Q: One residue stands out at this site: a histidine, the side chain Hpt domains use to relay phosphoryl groups. What are the two proteins?

A: The target is an Hpt domain-containing protein from Roseobacteraceae, possibly just one domain of it, and the site is almost entirely helical. The binder is a nanobody. Every structure and binding outcome here is computed, not measured.

Q: These are the sequences, each numbered sequentially from its first residue.

Target: MTKDIIDPTVFEELCAAMGEDFVRELAATFLDDAENMFAELKGSVKNQDADTYRRAAHSIKSNAQTFGAITLSEQARDIELSGEIDGAAVDVLRATFDQTATALTGLLNG

Starting nanobody: DVQLQASGGGSVQAGGSLRLSCVASQNIDDLLAMGWYRQVPGSQRERVALIFKEDTNYAGSVEGRFTISRDNAKNSIYLQMNNLKPEDSAVYYCRAFDGGSYWGQGTQVTVSS

Each variant makes substitutions in the working design, the best nanobody so far, and is compared with it. What does K to P at position 53 do?

A: Predicted binding is reduced, and the starting design stays. This CDR2 lysine lies against target T29 and forms a salt bridge with target D33. Proline has no charge and restricts the backbone, which may explain why no reliable pose emerges.

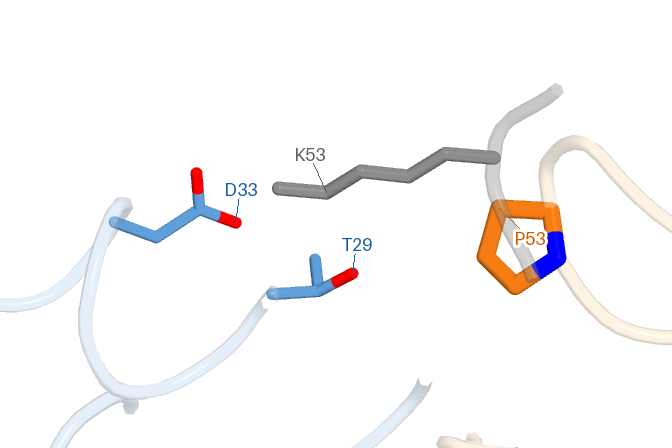
K to P at position 53 near target T29 and D33, with the old side chain gray, the new one orange and target residues blue. Here and below, any dashes link polar atoms that lie close in one sampled model; the text counts only contacts that most of the models share.

Q: What about F to G at position 52, N to R at position 57 and D to W at position 98?

A: Predicted affinity rises, and this becomes the working design. In CDR2, G52 gives up packing on target L26 and T29, while binder A33 now reaches L26. R57 keeps the contact with target F22 and adds a salt bridge to E25. In CDR3, W98 trades a hydrogen bond to target S62 for bonding and packing with Q65. No single substitution can take the credit.

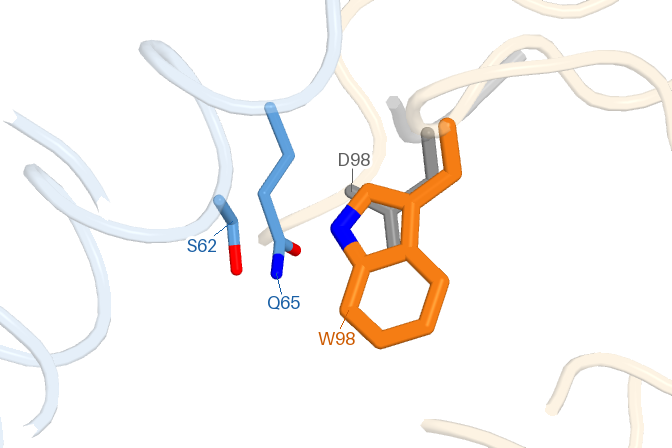
D to W at position 98 near target S62 and Q65, with the old binder laid onto the new pose.

Q: And G to V at position 52 with R to Q at position 95?

A: The variant is predicted to bind worse and is dropped. Valine rests on target F22 and L26, which glycine only grazes, while Q95 in CDR3 loses a faint contact with target A17. The added packing brings no net gain.

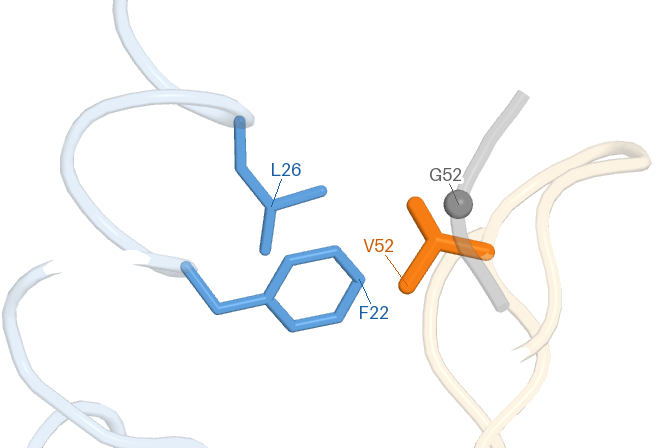
G to V at position 52 beside target F22 and L26.

Q: How do D to S at position 30, L to F at position 32 and G to E at position 52 fare?

A: Predicted affinity falls sharply, so none is kept. In CDR1, D30 brushes target H58, S59 and S62, and L32 sits against target L26, T66 and F67. The variant has no dependable pose. Crowding by phenylalanine, or a charge beside target F22 and L26, could be responsible.

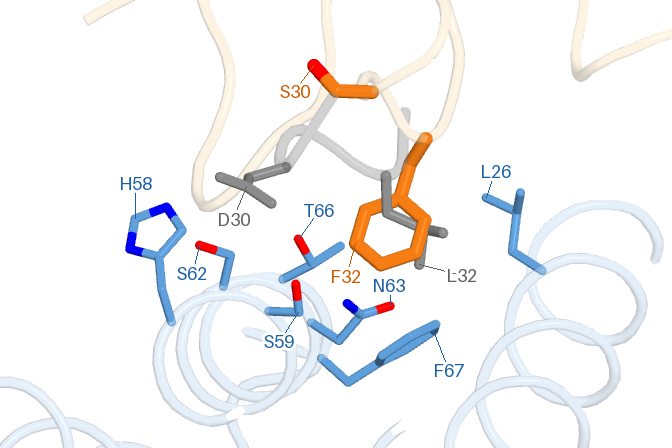
L to F at position 32 and D to S at position 30, with target L26, H58, S62, T66 and F67.

Q: What happens with R to E at position 57 alone?

A: Predicted binding is essentially unchanged, and arginine stays. Glutamate loses the salt bridge to target E25 but still leans on F22. Since reversing the charge costs so little, that bridge seems dispensable.

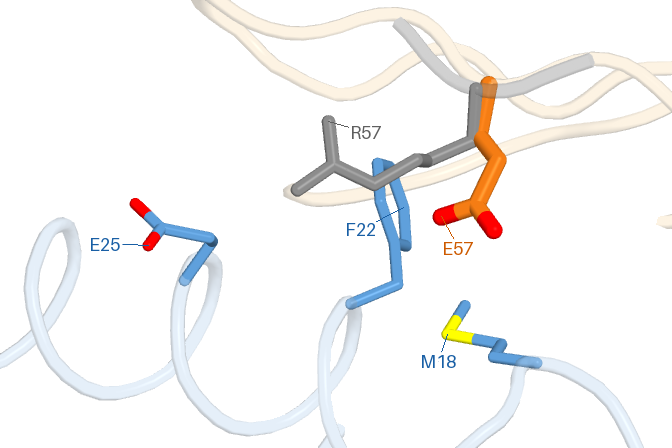
R to E at position 57 near target M18, F22 and E25.

Q: And R to H at position 57?

A: The predicted effect is about neutral, leaving the working design as it is. Histidine also keeps target F22 without the E25 bridge, and a backbone hydrogen bond between binder G99 and target Q65 disappears. Contact with F22 is the common thread.

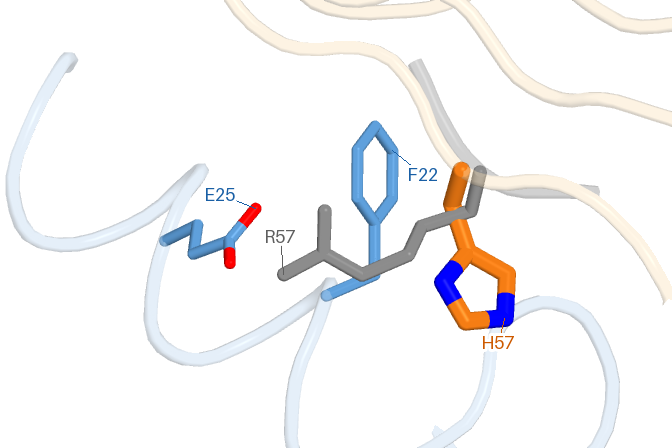
R to H at position 57 beside target F22 and E25.

Q: What of G to L at position 52, T to K at position 56 and R to K at position 57?

A: In the prediction this scores below the working design and is set aside. L52 meets target L26, but K56 loses a light touch on F22, and K57 keeps F22 without bridging to E25. Binder F97 also loses its backbone bond to target T66. Position 57 tolerates losing its bridge, so the cause probably lies elsewhere.

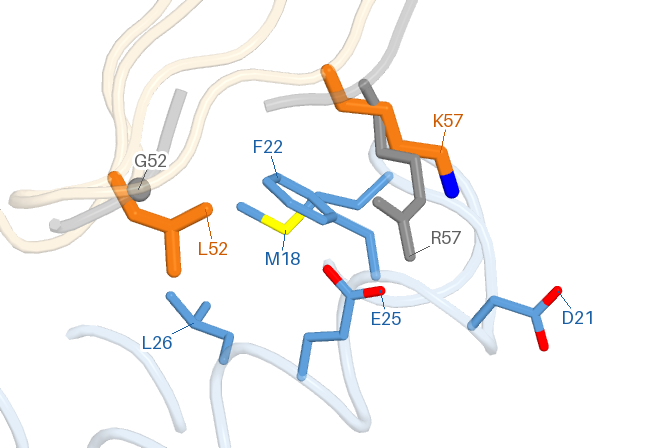
R to K at position 57 and G to L at position 52, with target F22, E25 and L26.

Q: Take L to V at position 32, L to R at position 50 and R to Y at position 57.

A: The predicted effect is strongly negative, and all are discarded. No trustworthy pose remains. L50 in CDR2 normally covers target M18 and F22, so a charge on that greasy patch is a plausible cause, though V32 and Y57 may contribute.

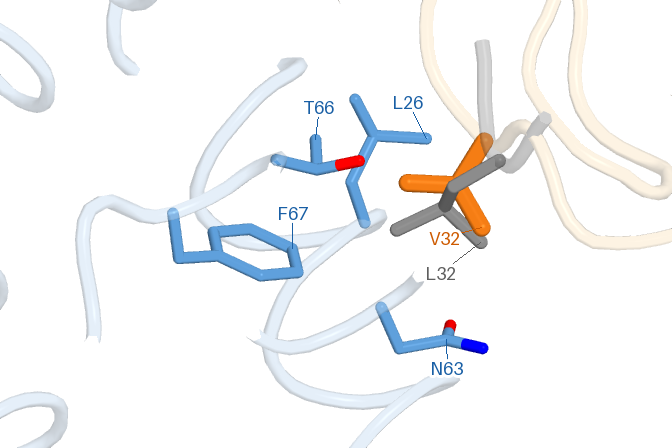
L to V at position 32 near target L26, N63, T66 and F67.

Q: What about L to I at position 50 with R to K at position 95?

A: Predicted binding is reduced, so neither carries forward. Isoleucine still contacts target M18 and F22, and lysine grazes target A17 as arginine does. The contacts do not explain the loss.

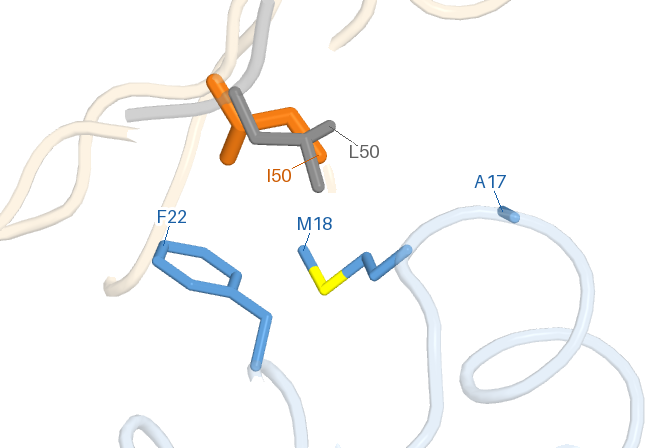
L to I at position 50 beside target A17, M18 and F22.

Q: And L to G at position 32, E to D at position 54 and D to N at position 55?

A: This variant is predicted to bind better and becomes the working design. N55 replaces a negative charge near target E25 with a hydrogen bond to it, plausibly relieving repulsion. G32 surrenders most of leucine's packing, and D54 just reaches target T29. Binder F97 shifts from target A17 and M18 toward V10 and E13, losing its T66 bond, while binder R95 settles on A17. The contributions cannot be separated.

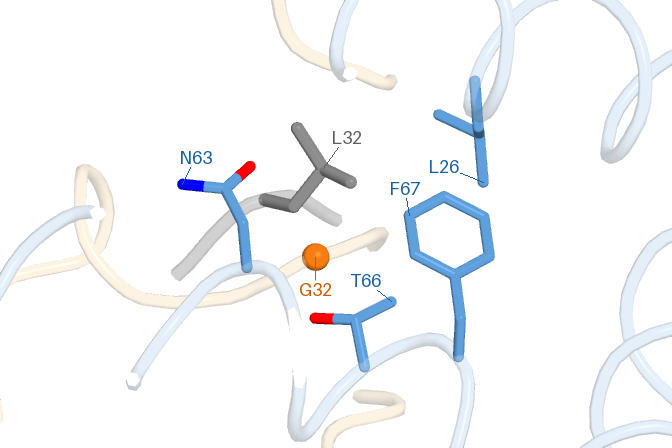
L to G at position 32 near target L26, N63, T66 and F67.

Q: What follows from D to Y at position 54, R to V at position 95 and W to N at position 98?

A: Predicted binding is about the same, and the variant is not adopted. In a different pose, Y54 spreads over target D33, N36, M37 and E40, hydrogen bonding to D33 and E40. Position 95 moves from target A17 to M18, and N98 loses tryptophan's hold on target S62, Q65 and T66. Gains and losses may cancel.

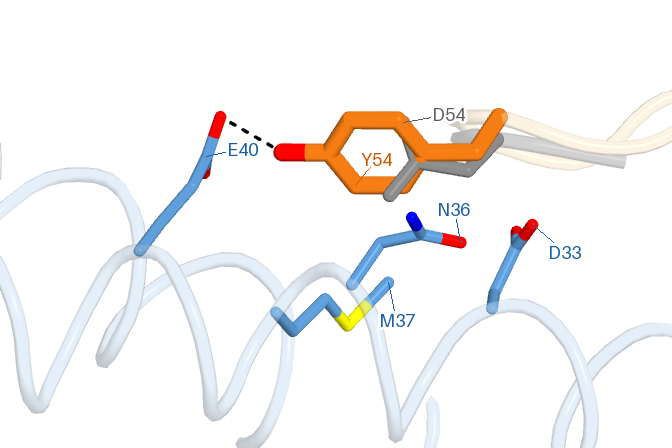
D to Y at position 54 with target D33, N36, M37 and E40, the old binder laid onto the new pose.

Q: How about R to H at position 95 with G to R at position 100?

A: The predicted effect is positive, and both enter the working design. H95 lies against target M18 instead of A17, and binder K53 adds packing on target D33. R100 in CDR3 only skims target E13, as glycine does. The contacts leave unclear which substitution helps.

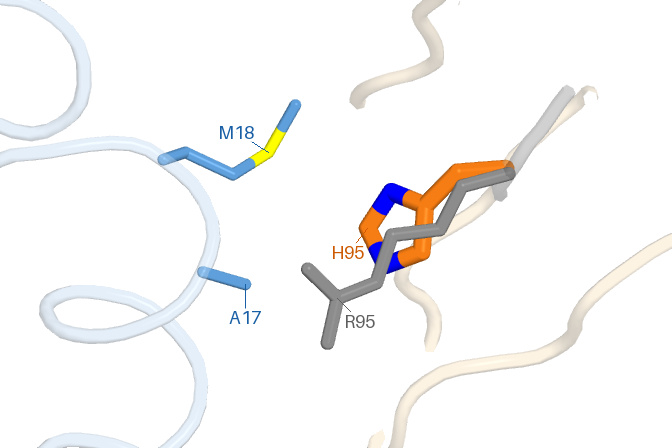
R to H at position 95 beside target A17 and M18.

Q: And D to N at position 30, N to F at position 55 and F to L at position 97?

A: Predicted affinity falls steeply, and the variant is dropped. In the working design, D30 hydrogen bonds to target H58, N55 bonds to target E25, and F97 covers target V10, E13 and L14. Disturbing three separate anchors may be why no credible pose appears.

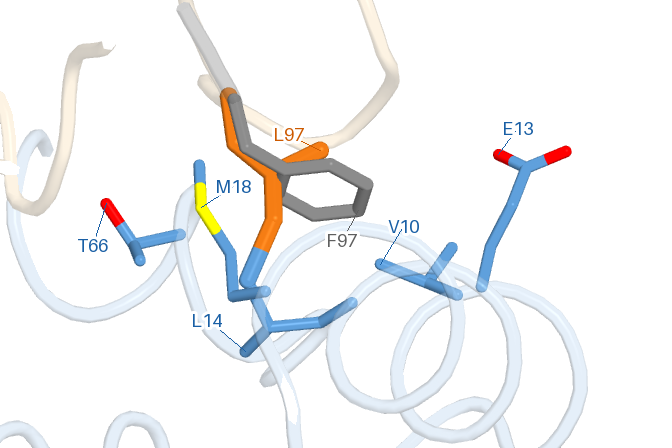
F to L at position 97 near target V10, E13 and L14.

Q: What do D to K at position 30, L to T at position 50 and R to K at position 57 give?

A: The nanobody is predicted to bind worse, so none stays. K30 loses the hydrogen bond to target H58. T50 still reaches target M18 and F22, but offers less hydrophobic surface. K57 keeps F22 and the E25 bridge and adds target D21, making the other two likelier causes.

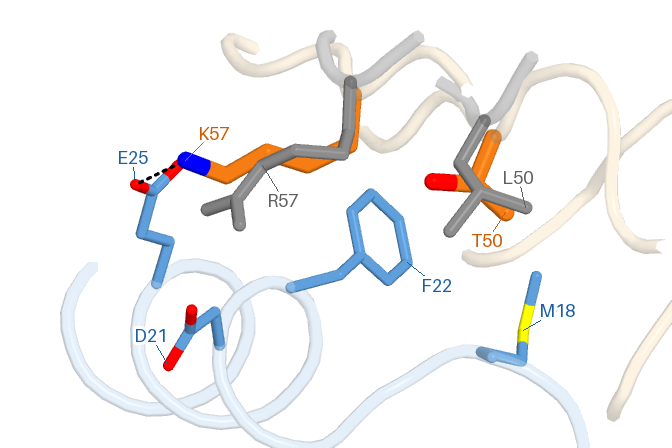
R to K at position 57 and L to T at position 50, with target M18, D21, F22 and E25.

Q: Consider I to L at position 51, G to K at position 52 and N to H at position 55.

A: Predicted binding is greatly reduced, and these are rejected. Position 51 grazes target F22 either way. K52 reaches target L26 and T66, and H55 bonds to target E25 and T29. However, binder K53 loses its packing on T29 and D33, and binder D30 its packing on target S62. The added bulk may displace existing contacts.

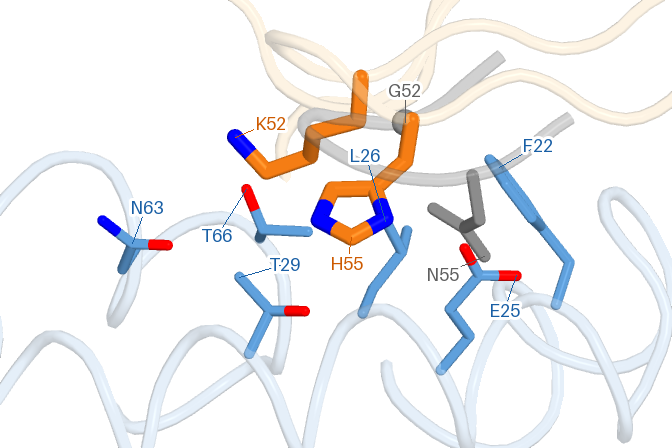
N to H at position 55 and G to K at position 52, with target F22, E25, L26, T29 and T66.

Q: And D to P at position 30 with S to D at position 101?

A: Predicted affinity falls, and the working design stands. Proline lets go of target H58 and S62. In CDR3, D101 replaces a backbone hydrogen bond to target E13 with a like charge nearby. Both look unfavorable, despite new contacts from binder L31 and W98 to target N63 and S62.

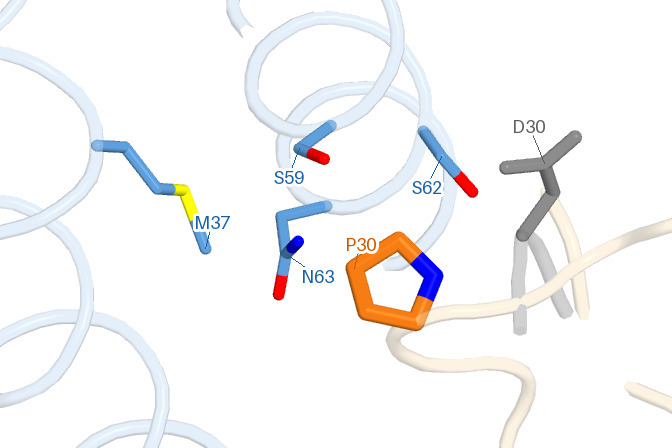
D to P at position 30 near target S59, S62 and N63, with the old binder laid onto the new pose.

Q: What does G to K at position 32 do?

A: Predicted binding is improved, and this becomes the working design. Glycine brushes target L26 and T66, and lysine only brushes L26 and N63. Binder D30 gains a hydrogen bond to target S62, while binder H95 leaves target M18. The benefit belongs to this substitution but may be indirect, perhaps through the positioning of CDR1.

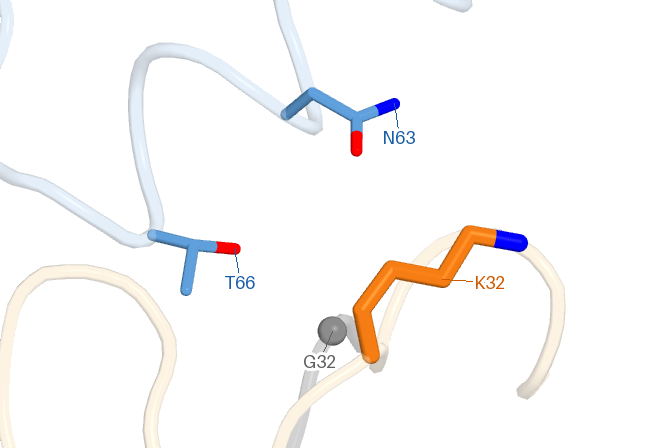
G to K at position 32 near target N63 and T66.

Q: Which design is best overall?

A: That one, which has a confidently modelled interface and is predicted to bind far better than the start.

Final nanobody: DVQLQASGGGSVQAGGSLRLSCVASQNIDDLKAMGWYRQVPGSQRERVALIGKDNTRYAGSVEGRFTISRDNAKNSIYLQMNNLKPEDSAVYYCHAFWGRSYWGQGTQVTVSS

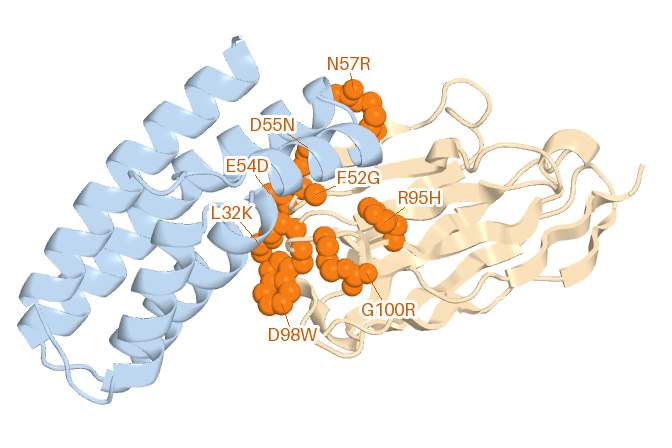
The final complex, with the target pale blue, the binder pale orange and side chains that differ from the start as orange spheres.

Q: What does this target want from a binder?

A: The predictions favor a hydrophobic center, with binder L50 on target M18 and F22 and binder F97 on target V10, E13 and L14. Framework Y37 and R47 support it at target A17 and M18. Around it they favor polar partners: D30 for target H58 and S62, K53 for target D33, neutral N55 for target E25 and S101 for target E13. Binder W98 supplies a large ring against target S62, Q65 and T66. Lysine beats glycine at position 32, while position 57 accepts several side chains that reach target F22.

The predictions argue against proline at position 53. More tentatively, because these substitutions come in groups, they disfavor anything larger than glycine at 52, replacing D30 or L50, and acidic residues at 55 or 101, which face the target's glutamates.